The target was a cell surface protein from Fructobacillus tropaeoli.

Target sequence: MGQSLFRGAVSVQEGVDKTNQALQKIDAVYRTGPSLLTQQVAVRNTAANDLNTVNSVISGDDTLSTGEISNLDGLMDQYKANFVTAVQAAQSADEMNQALADFHTNLIKISNQHTKYNLVHQLQQSATDTMTAIENDPTLSASSEQE

Starting binder sequence: SRSRALDIDPEEIMEMVEEVVDEALSVDDDDDDEAFIFLLRYLNILLKILPEIKRELQERKRRRRR

Every structure and outcome described here comes from computational prediction, and none was measured.

## Design 1

The edits I45F and L47I, both in the binder's second helix, outperformed the starting design in silico and were kept. L47 had rested against target Q122 and L123. I47 held both and added target L119, although binder L43 lost its contact with target L123. Position 45 made no lasting contact with either side chain. The branched isoleucine may have fitted this largely hydrophobic patch better, but its effect was not separated from that of I45F.

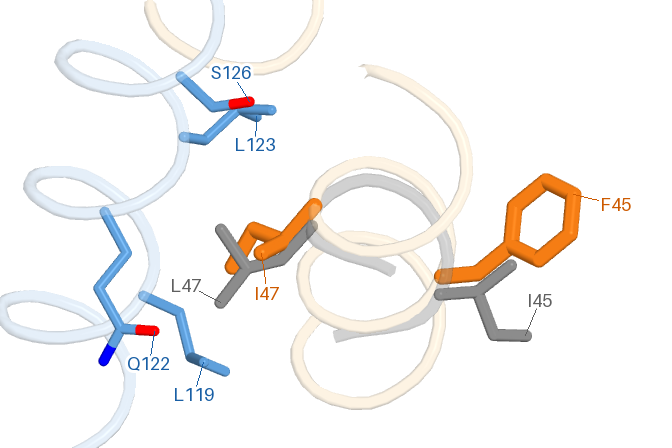
L47I and I45F with target L119, Q122, L123 and S126, showing old side chains in gray, new ones in orange and target residues in blue. Throughout, dashed lines are the polar contacts of just the one model drawn; a bond that most other predictions lack is treated as absent in the text.

## Design 2

With L46F and Q58E in the second helix, the design ranked lower than the best design so far, and both edits were dropped. F46 lay against target L123 just as leucine had, while E58 lost the glutamine's light touch on target A133 and D137. A negative charge near that aspartate may have been unwelcome. Elsewhere, binder L43 gained target V120, but binder L40 lost target N112 and binder D30 lost a backbone hydrogen bond to target K109.

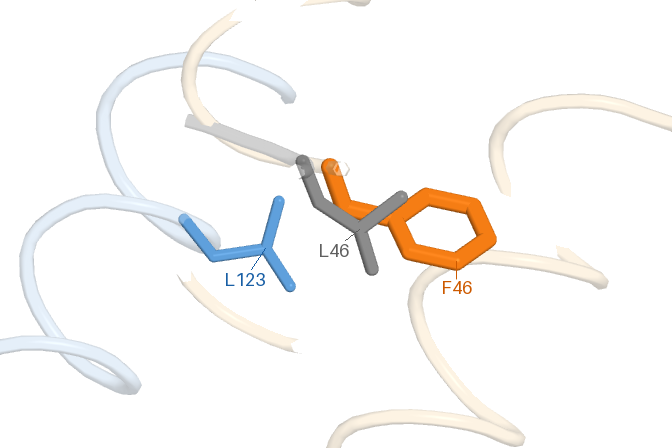
L46F beside target L123.

## Design 3

A24L in the first helix and R65N near the C-terminus were together computed to be strongly unfavorable and were discarded. The binder could no longer be placed reliably on the target. Previously, A24 had made a backbone hydrogen bond to target K116, and R65 had lain against target T139 and hydrogen-bonded to its backbone. Leucine may have crowded the close approach to target K116, or asparagine may have been too short to reach target T139.

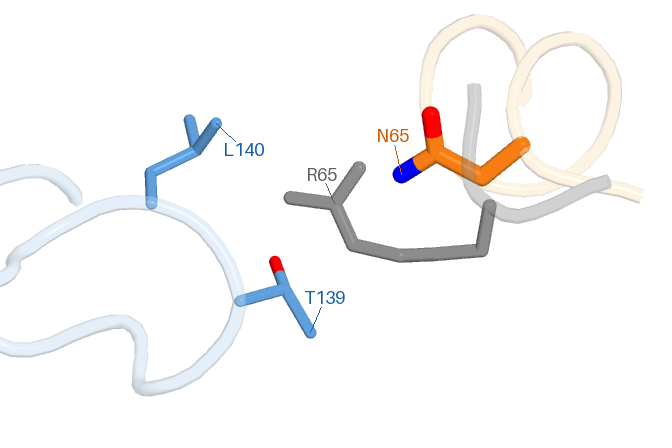
R65N, with the variant overlaid on the earlier design's pose, near target T139 and L140.

## Design 4

The combination of V17E, A24V and D28E underperformed by a wide margin in silico and was not kept. No dependable binding mode emerged. V17, in the first helix, had contacted target L123, so glutamate brought a charge to a hydrophobic spot, a plausible cause. The design also enlarged A24 again and lengthened loop residue D28, which had hydrogen-bonded to target Q113.

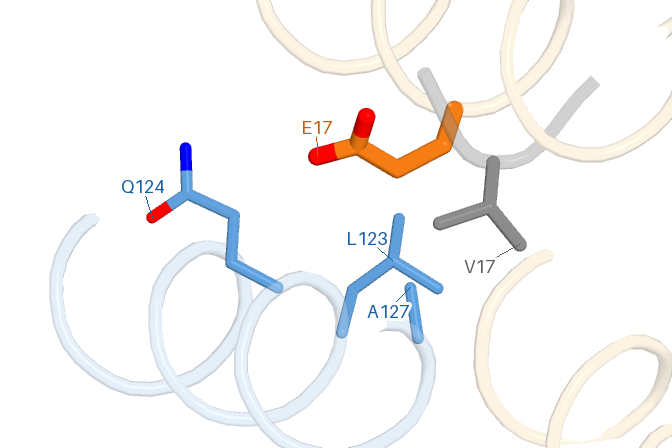
V17E with target L123, Q124 and A127.

## Design 5

D31S, I37A and L40Y were expected to hurt binding as a set and were rejected. In the second helix, L40 had contacted target N112, K116 and L119. Y40 kept target L119 and gained T115 but left the other two, and A37 lost the isoleucine's slight contact with target N112.

In the loop, S31 grazed target K109, while binder D28 and D30 lost their hydrogen bonds to target Q113 and K109. Binder F36 and L39 gained contacts with target T115 and K116, respectively. This rearrangement may have accommodated the tyrosine at the loop's expense.

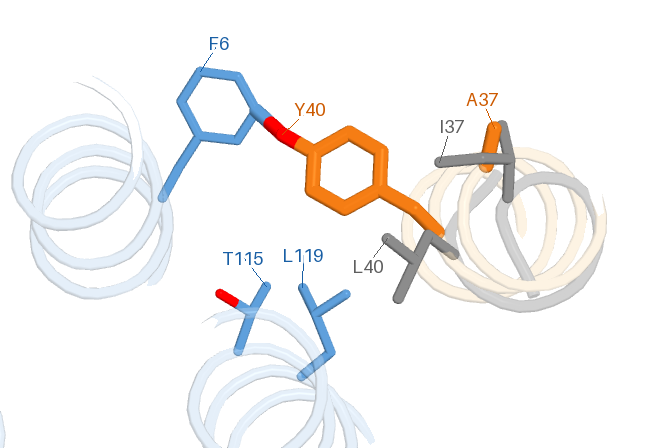
L40Y and I37A, with the old binder overlaid on the new pose, near target F6, T115 and L119.

## Design 6

The design carrying I47H, K61F and R65K ranked far lower and was set aside. Its position on the target was uncertain. Histidine put a polar ring where I47 had met target L119, Q122 and L123, probably a poor match for the two leucines. However, K61 had contacted target L140 and R65 had hydrogen-bonded to the backbone of target T139, so the second helix's far end could also have been responsible.

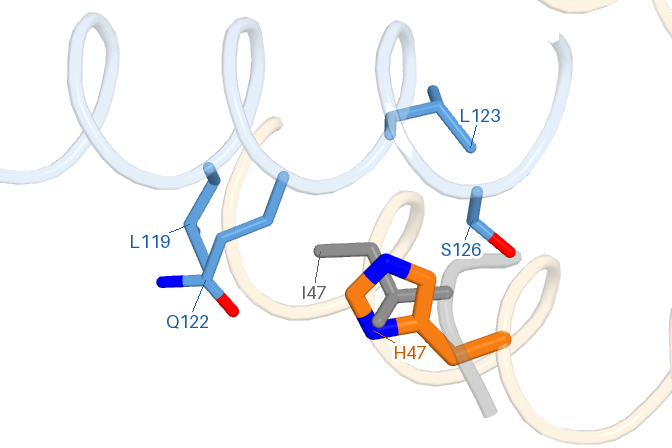
I47H, with the variant overlaid on the earlier design's pose, among target L119, Q122, L123 and S126.

## Design 7

N44R and K54R, both in the second helix, were computed to be favorable and were carried forward. N44 had only brushed target L119, whereas R44 settled against it. Arginine's long aliphatic stem can cover a hydrophobic residue while its charged tip stays in water, which may explain the gain. R54 kept the lysine's contacts with target T130 and A133.

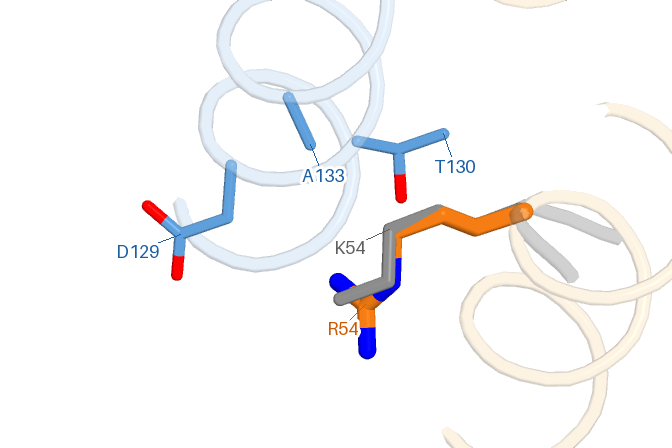
K54R with target D129, T130 and A133.

## Design 8

V27T, R44K and I47F together underperformed the best design so far severely in silico, and none was retained. The prediction gave no trustworthy arrangement of the complex. Loop residue V27 had made a backbone hydrogen bond to target K116, and R44 and I47 had shared target L119. Phenylalanine may have been too bulky for the space beside target L119, Q122 and L123, though the other edits could have contributed.

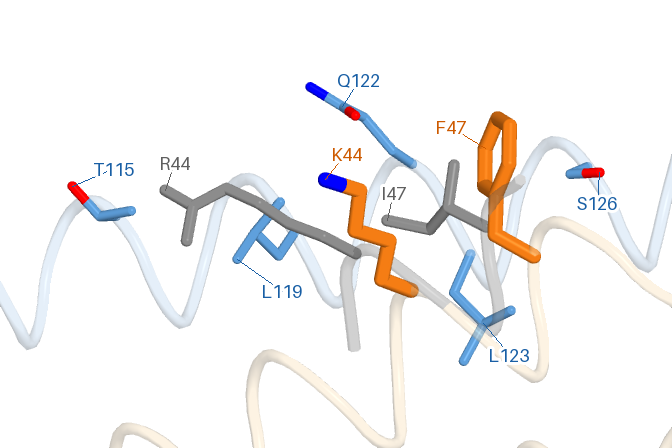
I47F and R44K with target T115, L119, Q122, L123 and S126.

## Design 9

A large drop in ranking followed D33I, L39P and R44K, all in the second helix, and they were discarded. No reliable placement was found. D33 and L39 had only lightly touched target K109 and K116, respectively, but proline lacks the amide hydrogen a helix needs and may have distorted the binder. R44K, which altered a contact with target L119, had now appeared in two poorly ranked designs, though never alone.

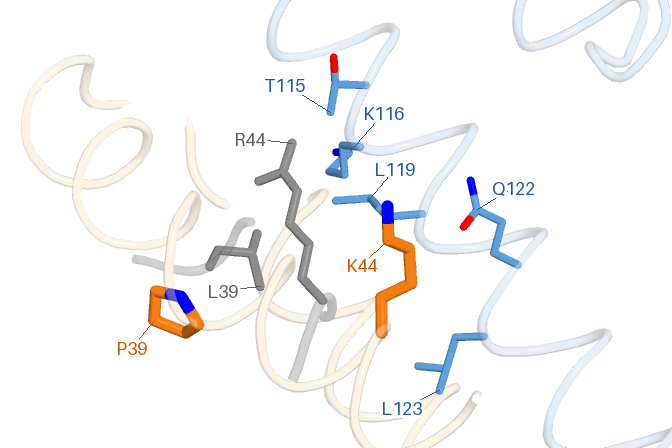
R44K and L39P, with the variant overlaid on the earlier design's pose, near target T115, K116, L119, Q122 and L123.

## Design 10

V27A, D28W and L43M were expected to hurt binding greatly and were not adopted. The modelled complex was too uncertain to read new contacts from. V27 had bonded through its backbone to target K116, D28 had skimmed target Q113 and K116, and L43 had contacted target L119. A bulky tryptophan beside a trimmed valine may have reshaped the loop, or the flexible methionine may have served the second helix less well than leucine.

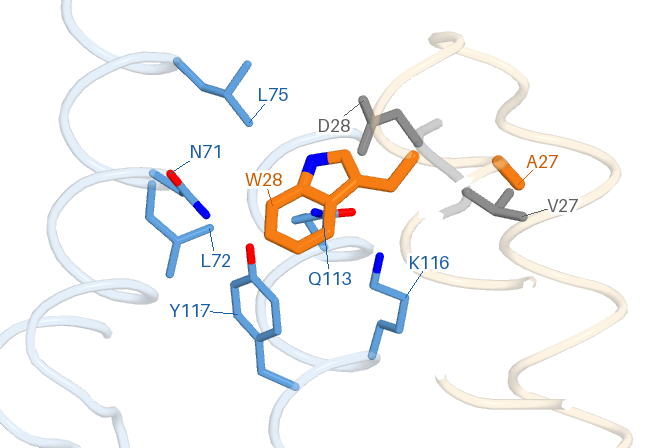
D28W and V27A, with the variant overlaid on the earlier design's pose, near target L75, Q113, K116 and Y117.

## Design 11

With F38D and Q58L in the second helix, the design ranked higher and became the best design so far. Where Q58 had made only glancing contact with target A133 and D137, L58 lay against target A133 and I134. Binder R54 also gained a hydrogen bond to target T130. Leucine plausibly suited this nonpolar patch better than glutamine or the glutamate of design 2. Position 38 had no persistent target contact before or after, so any contribution from it was probably indirect.

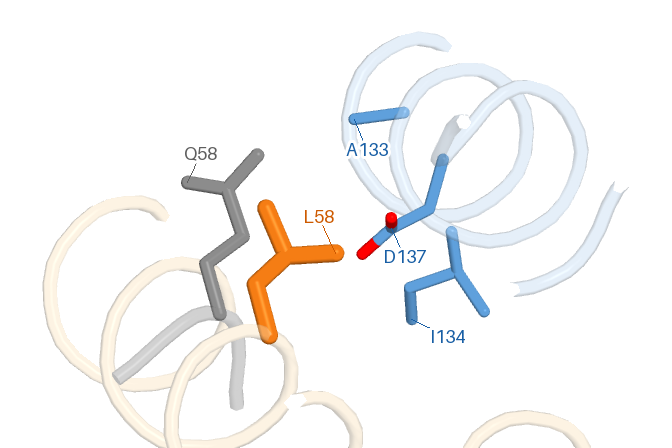
Q58L with target A133, I134 and D137.

## Design 12

The pair V27N and R62L was computed to be unfavorable and was dropped. N27 kept only a faint contact with target K116 in place of the backbone hydrogen bond, and L62, late in the second helix, lost the arginine's marginal contact with target T139.

Binder D28 lost its hydrogen bond to target Q113, and binder D29 lost target K109 and N112. Binder A24 and L43 gained contacts with target K116 and V120, respectively, apparently without compensating. Valine may have helped hold the loop's shape, since all three replacements occurred in lower-ranked designs.

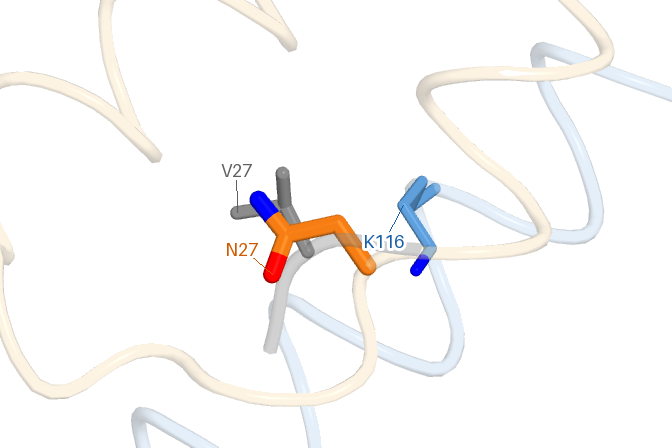
V27N beside target K116.

## Design 13

I47V and L50S ranked far below the best design so far and were rejected. The binder had no well-defined position on the target. I47 had contacted target L119, Q122 and L123, and L50, one helical turn along, had contacted target S126 and A127. Shrinking both and making one polar probably removed too much hydrophobic surface from the middle of the interface.

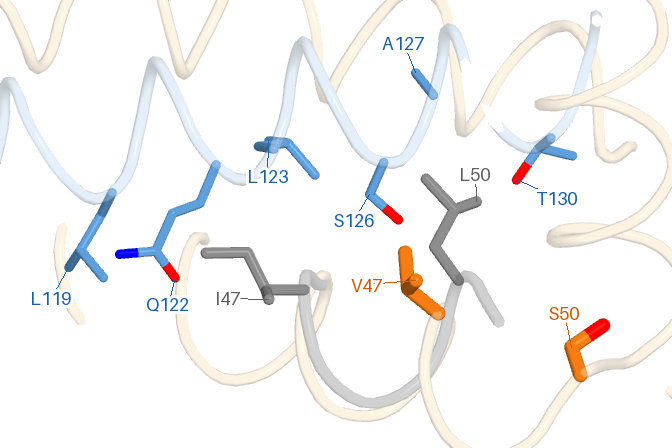
I47V and L50S, with the variant overlaid on the earlier design's pose, among target L119, Q122, L123, S126, A127 and T130.

## Design 14

D22A, D29E and L40F jointly outperformed the best design so far in silico and were kept. F40 retained the leucine's contacts with target N112, K116 and L119 and added T115. Unlike the tyrosine of design 5, it offered a ring with no hydroxyl to accommodate, which may have suited the site. In the loop, D29 had touched target K109 and hydrogen-bonded to N112, whereas the longer E29 lay against target L75 and Q113. Position 22, in the first helix, stayed out of contact.

Binder D30 gained a salt bridge with target K109, binder V27 a backbone hydrogen bond to target Q113, and binder V20 a contact with target L123. In exchange, binder A24 and D28 lost their hydrogen bonds, and binder L25 lost target V120. With so much shifting, no single edit could be credited.

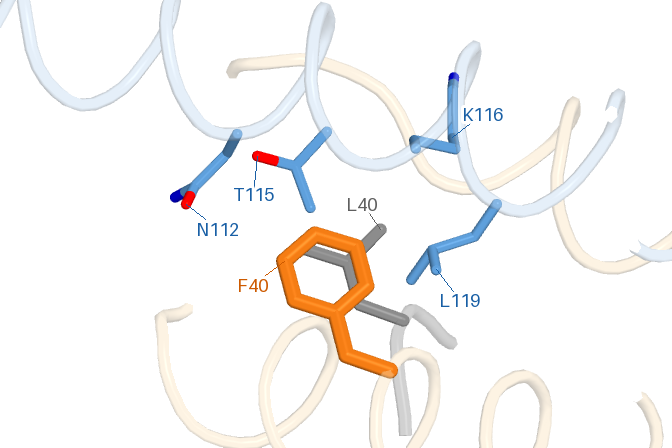
L40F with target N112, T115, K116 and L119.

## Design 15

E11K, D31S and P51K were expected to help binding and were carried forward. The edited residues' own contacts did not explain this: K11 in the first helix and S31 in the loop remained off the interface, and K51 only skimmed target S126, as proline had.

Removing a mid-helix proline may instead have let the second helix settle differently. Binder L50 gained a backbone hydrogen bond to target T130, binder R54 moved from target A133 to D129, and binder R64 formed a salt bridge with target D137. Binder L46 and L58 lost contacts with target L123 and D137, respectively.

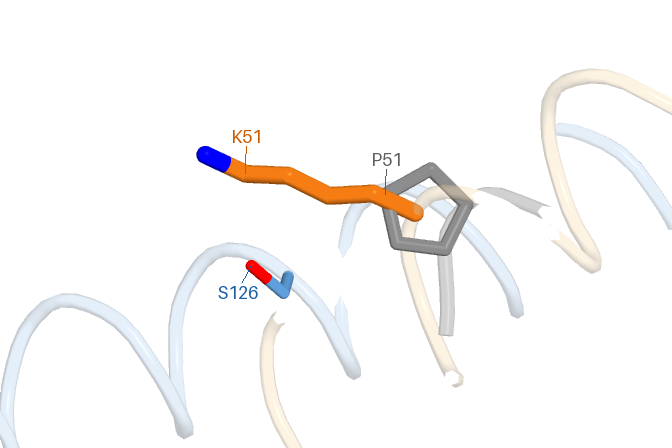
P51K beside target S126.

## Design 16

R4Y and L6A left the ranking essentially unchanged and were not kept. Both lay in the binder's N-terminal loop. Position 4 had no sustained contact either way, and A6 lost only a slight touch on target L140, suggesting that this segment contributed little.

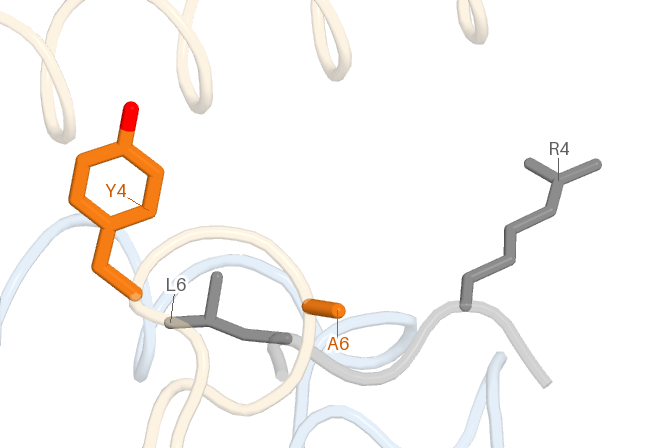
L6A and R4Y, with the old binder overlaid on the new pose and no target residue close enough to be drawn.

## Design 17

S1Y and R54Y were computed to be roughly neutral, so the best design so far stood. Position 1 remained away from the target. Y54 kept the arginine's contact with target D129 and exchanged target T130 for A133, while binder R64 gained packing against target T139. A positive charge at position 54 therefore seemed dispensable.

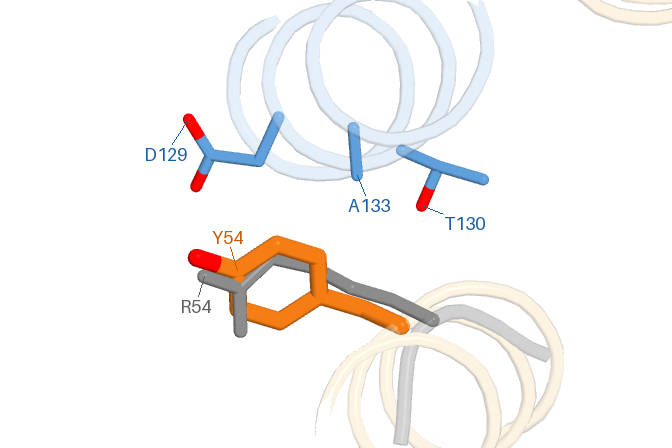
R54Y with target D129, T130 and A133.

## Final design

Design 15 was the best overall, ranking far higher than the starting design, with a confidently predicted interface. It carried E11K, D22A, D29E, D31S, F38D, L40F, N44R, I45F, L47I, P51K, K54R and Q58L.

Final binder sequence: SRSRALDIDPKEIMEMVEEVVAEALSVDEDSDDEAFIDLFRYLRFLIKILKEIRRELLERKRRRRR

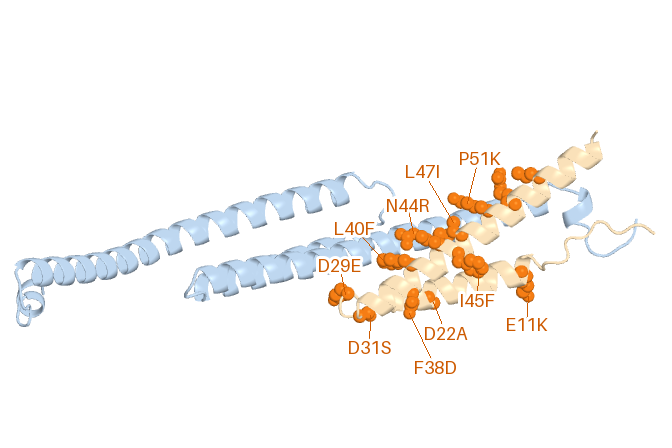
The whole final complex, with the target in pale blue, the binder in pale orange and side chains that differ from the start as orange spheres.

## What the predictions favored

The predictions favored two binder helices laying hydrophobic side chains along the target's helical surface from N112 to L140. In the first helix, binder P10, M14, V17, V20 and V21 covered a strip including target V120, L123, A127, M131 and I134. In the second, binder F40, L43, R44 and I47 surrounded target L119, while binder L50 met target S126 and A127, and binder L57 met target I134 and L140. The preferred side chains were phenylalanine at 40, arginine at 44, isoleucine at 47 and leucine at 50 and 58. Position 54 accepted a long basic or aromatic residue.

Polar contacts secured both ends in the model. Binder L25 and V27 made backbone hydrogen bonds to target K116, with V27 also bonding to target Q113. The acidic binder D30 paired with target K109, and the basic binder R64 with target D137.

Because edits always came in groups, the features to avoid remained inferences. The predictions disfavored designs with charged or polar residues at binder positions 17, 47 or 50, an aromatic or smaller residue at 47, a larger residue at 24, tyrosine at 40, proline within the second helix, or replacements of V27, R44 or R65.